# Side-chain replacements in a minibinder against Blc

The target is the outer membrane lipoprotein Blc from Sinimarinibacterium flocculans.

Target sequence: MRTLWLCCILLLTACASAPKAPLPAPAQPLDVERFLGRWYIIANIPYIGERGDVGSYVEYHARDDGRIDDLYFFRDGSLHAPLEQMSGVAKIVDTTTNAHWKAQFFWPLWFSFHVLYVDEDYRHTLVGTPDRDLGWIYARTPQLDPATLDALFDRLVAAGYRREQFVMIPQRPAGASAP

Starting binder: QSFKKKLEFFIYMLKKIVKDLEEGNPDFKVEIDEDDDDLIKILAGLSPEELAYELTKDFYKQYPDEFKKMQ

In silico complex, binder last:
């Protein structure tokens, strides 16, 4: 009698909770040195603290200790607002692919994220999380042509994202003078 | 401000840890510092509510002046 109830409960919970498919990874191991430098955030799924950020980009720089500086730059609400920064430290969890990273912005918590795709020339990148709650489109330039952008969104949709999850991030024009 | 972003990211991570623990999700997005084995053992024995309390207490200790200003 109790055993039947436990079996029914376990079957119901198993049916209600299916794991998400694995995230895609780059076709070849990420070349970390080529991946360093600046990436403009073209679109993202923001957590509450990124909501309303504009002109945003990240920079990755090698450290002397073998880890990576993870620098987030943003403007609060307006492209004319001052440039602000939040700094953390990243390391690569899976050295076979170099695509699984984790970053610490405050001790003791590490946030995991995954490089899903990088193009052959390292000019466009997709970043995400296994639950698809967060995601980023990165580019070396602050603007992308519409066809390139559509192809990147098609890859995100194929990876289990919905396009409507993403917010387009306004960027300053390439070569614009800072005010 | 850098502190405001850290605080909002901390809140997001805390909610995510608690949710993943309550749901029994094995694919945790957030990890604890791996360099402190004694801390890891203590935190692993906590309920989600106790874990949230200890992490919040520790975060407050790291930014006492910033929290005092928010008071």
């Amino acid at each position: 009698m109790r055993t039947l109830w436990l079996c029914c409960i376990l079957l119901l919970t198993a049916c209600a909770s299916a794991p998400k498919a694995p995230l895609p990874a780059p076709a070849q191991p990420l070349d970390v040195e080529r991946f360093l430098g600046r990436w403009y955030i073209i679109a993202n799924i923001p957590y509450i603290g990124e909501r309303g950020d504009v002109g945003s980009y990240v920079e990755y720089h090698a450290r002397d200790d073998g880890r990576i500086d993870d620098l987030y730059f943003f403007r609060d609400g307006s492209l004319h607002a001052p440039l602000e920064q939040m700094s953390g430290v990243a390391k690569i969890v899976d050295t076979t692919t170099n695509a699984h990273w984790k970053a610490q912005f405050f001790w003791p918590l590490w946030f995991s994220f995954h490089v899903l795709y990088v193009d052959e020339d390292y000019r466009h990148t997709l970043v995400g999380t296994p639950d698809r709650d967060l995601g980023w489109i990165y580019a070396r330039t602050p603007q992308l042509d519409p066809a390139t952008l559509d192809a990147l969104f098609d890859r995100l949709v194929a990876a289990g994202y919905r396009r409507e999850q993403f917010v387009m991030i306004p960027q300053r024009p390439a070569g614009a003078s800072a005010p | 401000q850098s502190f405001k972003k850290k605080l909002e990211f901390f809140i997001y991570m805390l909610k995510k840890i608690v949710k993943d623990l309550e749901e029994g999700n094995p694919d945790f997005k957030v990890e604890i510092d791996e360099d402190d084995d004694d801390l890891i053992k203590i935190l692993a024995g906590l309920s989600p509510e106790e874990l949230a309390y200890e992490l919040t207490k520790d975060f407050y200790k790291q930014y006492p002046d910033e929290f005092k200003k928010m008071q």

All structures and binding effects here come from computation, not experiment.

## Step 1: K5→R

Problem: If the binder carried K5→R, would its predicted binding get stronger?

Solution: No, it would weaken, so the baseline stays. In the binder's first helix, K5 forms a salt bridge with target D53, hydrogen-bonds to the G49 backbone and lies against F74 and M86. Arginine preserves the charge, but the variant has no reliable pose to explain the decline.

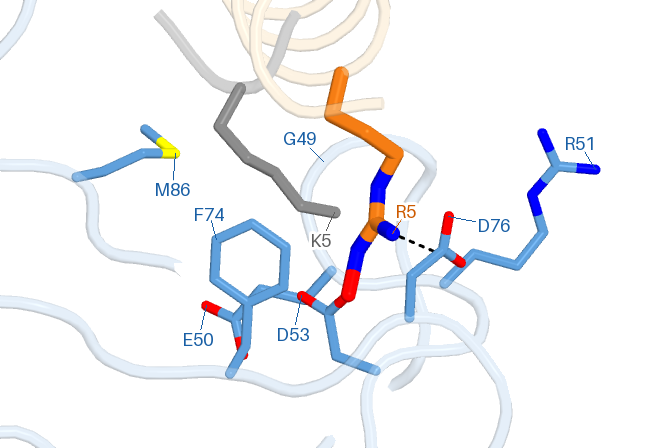
K5→R near target G49, D53, F74 and M86, with the old side chain gray, the new one orange and target residues blue. In every panel, a dashed line is a polar contact in that particular model; the text goes by what most predictions agree on, which may be fewer bonds.

## Step 2: Y12→R

Problem: Estimate whether Y12→R improves, impairs or maintains binding.

Solution: It likely impairs binding severely and is dropped. Y12, also in the first helix, rests against target Y47 and L134. The variant cannot be placed with confidence, but a flexible, charged side chain plausibly suits this hydrophobic patch less than an aromatic ring does.

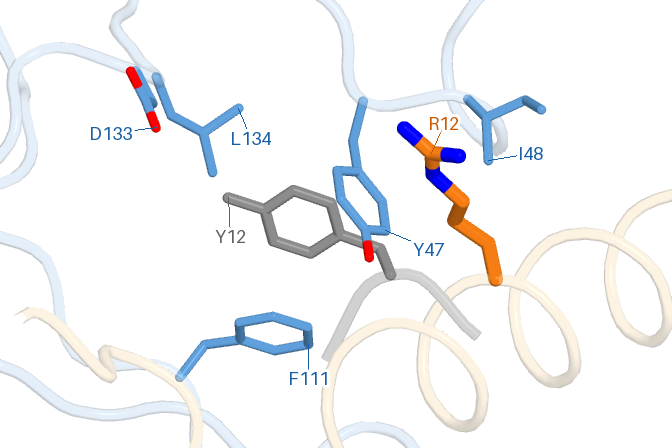
Y12→R near target Y47, F111 and L134.

## Step 3: K5→R and K6→L

Problem: True or false: the variant with K5→R and K6→L is predicted to outperform the baseline.

Solution: False, it would fall far short, and neither replacement is kept. Binder K6 touches target M86 and hydrogen-bonds to the F105 backbone, a bond that leucine's side chain cannot make. The pose is uncertain, but the drop exceeds that of K5→R alone, suggesting that leucine adds to the damage.

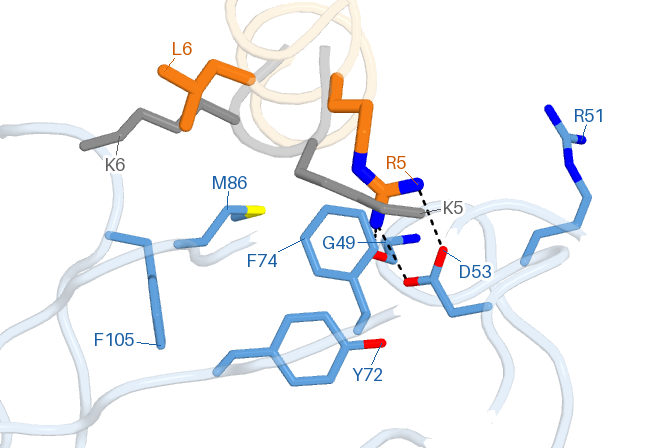
K5→R and K6→L near target D53, F74, M86 and F105.

## Step 4: L39→A

Problem: Would L39→A strengthen the modelled binding?

Solution: Yes, greatly, and this becomes the baseline. In the binder's second helix, alanine touches target W107 just as leucine did. Elsewhere, binder K6 gains contact with target F106, binder E31 hydrogen-bonds to target S112, and binder D33 pairs with target K102, while binder I32 leaves target P108. The smaller residue may let the binder settle more favorably around the W107 loop.

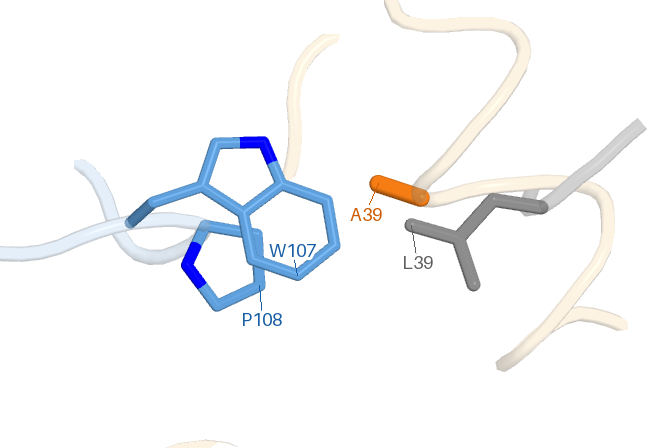
L39→A beside target W107 and P108.

## Step 5: Q1→E

Problem: Is Q1→E expected to improve, impair or maintain binding?

Solution: It likely improves binding and joins the baseline. At the binder's N-terminus, Q1 only grazes target E84, whereas glutamate lies against target S87 and hydrogen-bonds to its side chain and backbone. Binder S2 now touches target F74 and makes a backbone hydrogen bond with Q85, and binder K6 bonds to the target's F105 backbone. The carboxylate, a good acceptor, appears to fasten the terminus along this strand.

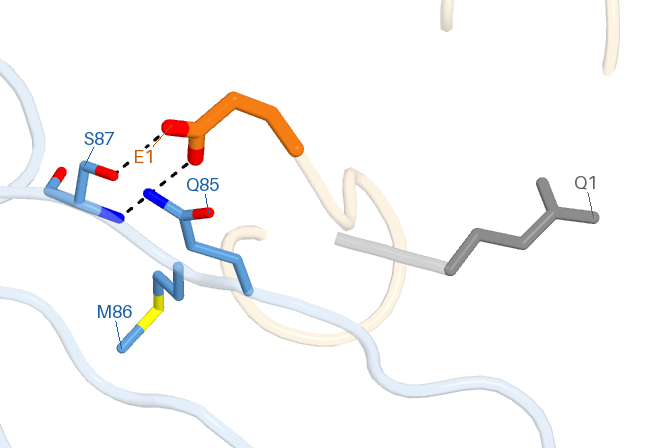
Q1→E beside target Q85, M86 and S87, with the old binder superimposed on the new pose.

## Step 6: E1→Q and A39→V

Problem: True or false: E1→Q with A39→V would beat the baseline in predicted binding.

Solution: False, it would do far worse and is discarded. Binder E1 holds target S87 and binder A39 touches target W107 and P108, but the variant has no dependable pose. Since it differs from the step 4 design only by valine, that residue probably costs the pose. Size alone is no explanation, as the larger leucine allowed one; valine's branching near the backbone may suit the helix poorly.

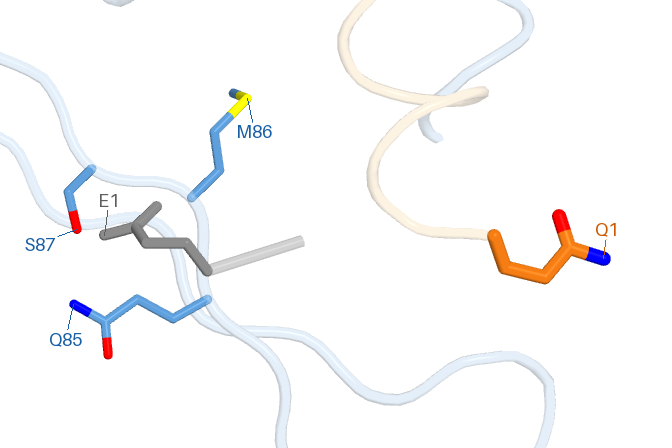
E1→Q beside target Q85, M86 and S87, with the two designs superimposed.

## Step 7: D35→I

Problem: If the binder carried D35→I, would its computed binding get stronger?

Solution: No, it would weaken sharply, so D35 stays. Neither residue at this loop position touches the target consistently. Binder I32 and D33 gain contacts with target P108, but binder F9, M13 and E31 lose theirs with target F106, W110 and S112, respectively. A branched hydrophobic residue may reshape this acidic loop and disturb the interface indirectly.

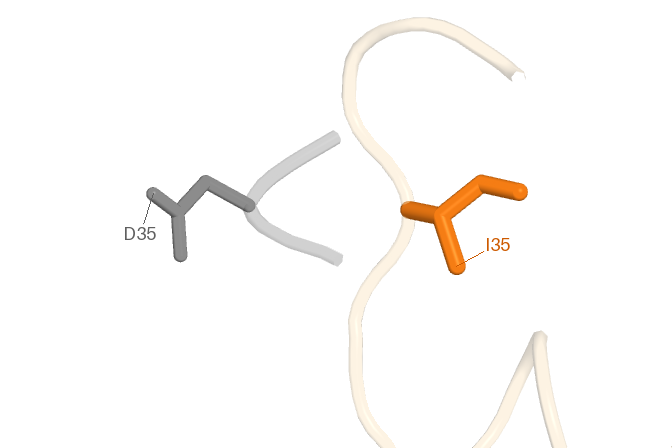
D35→I, with the old binder superimposed on the new pose and no target residue near enough to draw.

## Step 8: K29→G

Problem: Estimate whether K29→G improves, impairs or maintains binding.

Solution: It likely maintains binding, and the baseline is unchanged. In the binder's loop, K29 forms salt bridges with target D131 and D133 and touches F111 and T129. Glycine retains only the backbone hydrogen bonding to target S112. The side chain therefore seems to add little, perhaps because water competes for its charged partners.

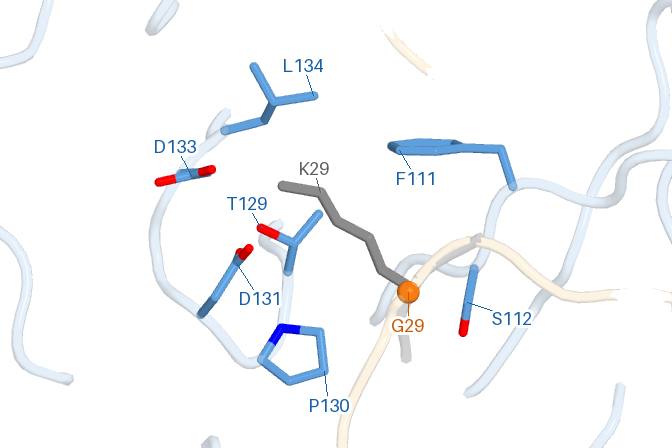
K29→G near target F111, S112, T129, D131 and D133.

## Step 9: K5→R

Problem: True or false: on the present baseline, K5→R is predicted to bind better.

Solution: False, the two would roughly tie, and lysine stays. Arginine preserves the salt bridge with target D53, the bond to the G49 backbone and the packing on F74 and M86. It trades target Y72 for contact with G49, while binder Y63 reaches target F106. This replacement did harm in step 1, so its effect seems to depend on the rest of the binder.

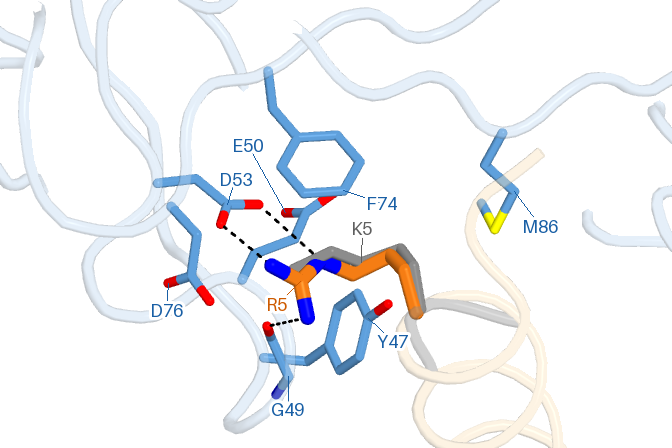
K5→R near target G49, D53, F74 and M86.

## Step 10: F28→L

Problem: Would F28→L make the predicted binding stronger?

Solution: No, it would weaken, and F28 is retained. This binder loop residue touches target C7, whereas leucine merely brushes target S112. Binder M13 also loses target W110. The aromatic ring may help position the loop, though the contacts do not establish this.

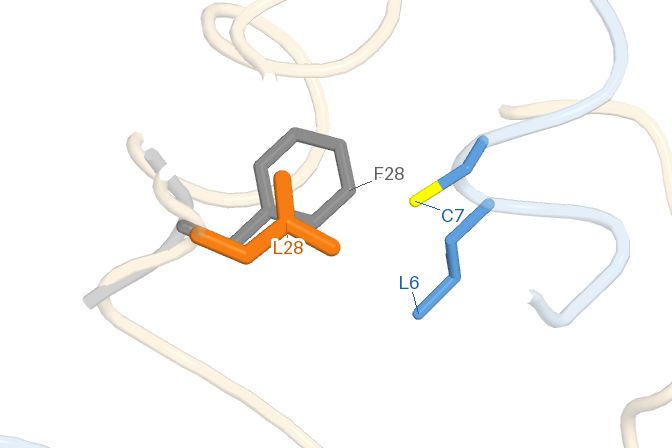
F28→L near target L6 and C7.

## Step 11: L21→Q and E23→S

Problem: Are L21→Q and E23→S together expected to improve, impair or maintain binding?

Solution: They likely impair it badly, and both are dropped. Late in the binder's first helix, L21 meets target W5 and L6, while E23 hardly reaches target S17. The variant has no trustworthy pose. Glutamine removes hydrophobic surface and serine favors helices less than glutamate does, so either could be responsible.

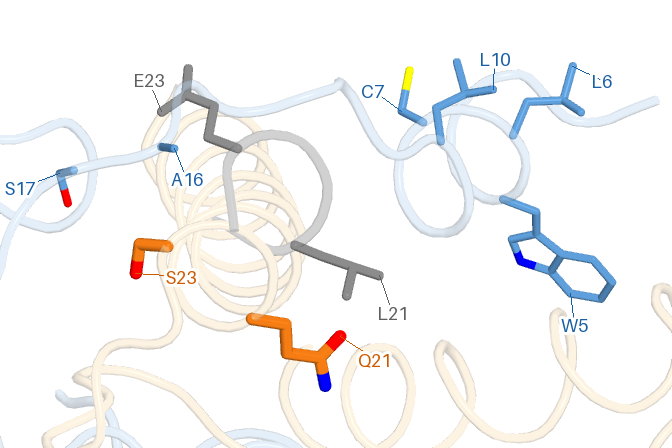
L21→Q and E23→S near target W5, L6 and S17.

## Step 12: Q62→K

Problem: True or false: the Q62→K variant would outperform the baseline in modelled binding.

Solution: False, it would underperform by a wide margin, so Q62 stays. From the binder's third helix, glutamine rests on target W107 and hydrogen-bonds to its backbone, while lysine finds no lasting contact. Binder K6, Y12 and L14 gain partners, but binder F9 and M13 both lose target F106, and F9 also leaves target M86. The neutral amide probably helps hold the hydrophobic core of the interface in place.

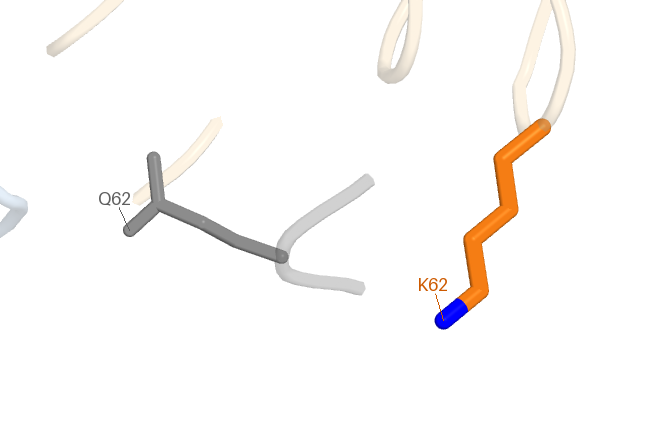
Q62→K, with the old binder superimposed on the new pose and no target residue near enough to draw.

## Step 13: F9→L and L43→F

Problem: If the binder carried F9→L and L43→F, would its predicted binding get stronger?

Solution: Yes, it would, and both enter the baseline. In the first helix, L9 keeps phenylalanine's contacts with target Y47, M86, F105 and F106, giving up F111. In the second, L43 scarcely reaches target P108, but F43 packs against both P108 and W107. Binder I32 also gains target P108 and L109, and binder Y63 gains target F106. Fuller coverage of this hydrophobic loop may explain the gain, although neither replacement is tested alone.

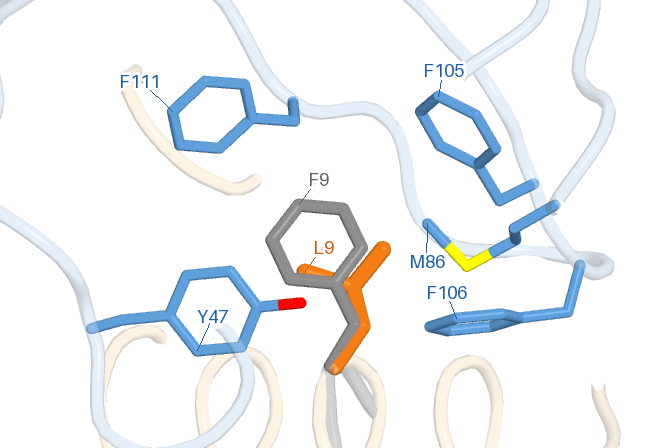
F9→L among target Y47, M86, F105, F106 and F111.

## Step 14: K6→N and D58→P

Problem: Estimate whether K6→N with D58→P improves, impairs or maintains binding.

Solution: The pair likely impairs binding heavily and is set aside. The shorter N6 still touches target F106 but loses M86 and the bond to the F105 backbone. Binder P58 touches target W107 as aspartate did, yet proline may distort the third helix. Binder E1, K5 and M13 also shed contacts, while binder K29 gains a salt bridge to target D133. The two effects cannot be separated.

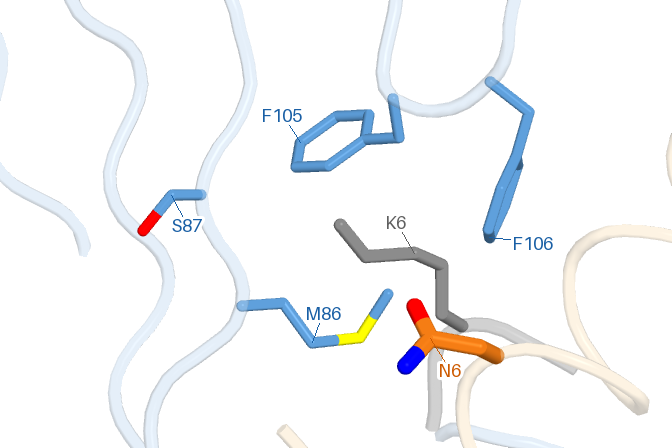
K6→N near target M86, S87, F105 and F106.

## Step 15: F43→P and F59→Y

Problem: True or false: F43→P with F59→Y is predicted to outperform the baseline.

Solution: False, it would trail far behind, and the baseline stands. Proline gives up the packing of binder F43 on target W107 and P108 and may disrupt the second helix. In the third helix, Y59 keeps target F106 and adds a hydrogen bond to the W107 backbone. Binder F3 and K6 gain contacts, but binder L9 and M13 lose target F106. Proline is the likelier cause, though it is not isolated.

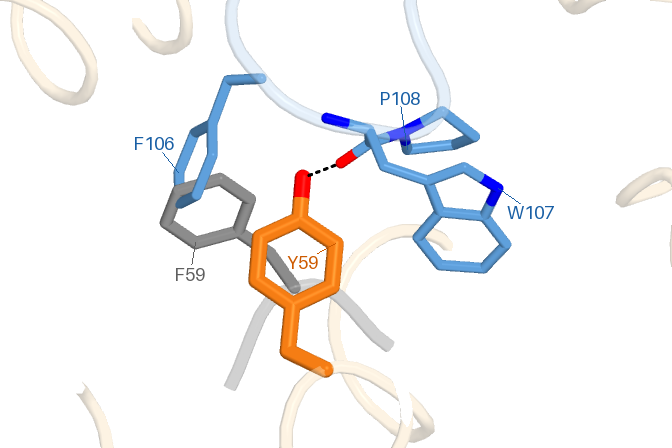
F59→Y beside target F106, W107 and P108, with the old binder superimposed on the new pose.

## What the target wants from a binder

The best design, from step 13, carries Q1→E, F9→L, L39→A and L43→F. It has a confidently modelled interface and is predicted to bind far better than the starting binder.

Final binder: ESFKKKLELFIYMLKKIVKDLEEGNPDFKVEIDEDDDDAIKIFAGLSPEELAYELTKDFYKQYPDEFKKMQ

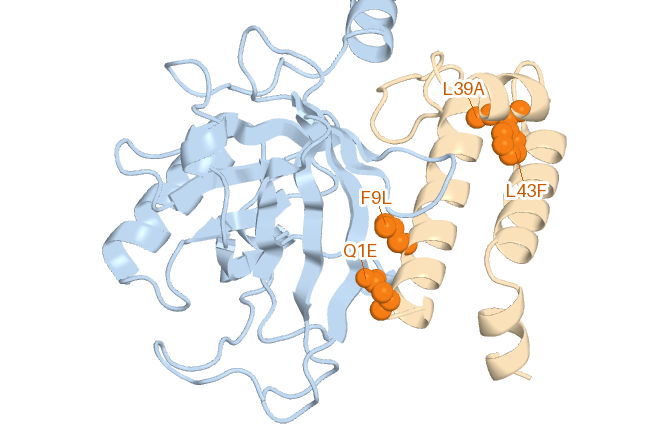
The final complex, with the target pale blue, the binder pale orange and side chains that differ from the start as orange spheres.

The predictions favor hydrophobic coverage of the target's F105–F111 stretch, supplied by binder L9, F10, M13, V30, I32, F43, L55 and F59. Beside target W107, they prefer a small alanine at binder position 39 and a neutral amide at 62. At position 12, they favor tyrosine over arginine against target Y47 and L134.

Polar anchors surround this core. The models favor glutamate at binder position 1 for target S87, and retain lysines at 5 and 6 for target D53 and the F105 backbone. Binder positions 29 and 31 pair through their backbones with target S112 and W110, while the side chain at 29 appears dispensable.

The predictions argue against replacing binder D35 with isoleucine or F28 with leucine, although neither position is part of the core. They also discourage valine at 39 and, less certainly because other replacements came with them, prolines in the helices and polar replacements at 21 and 23.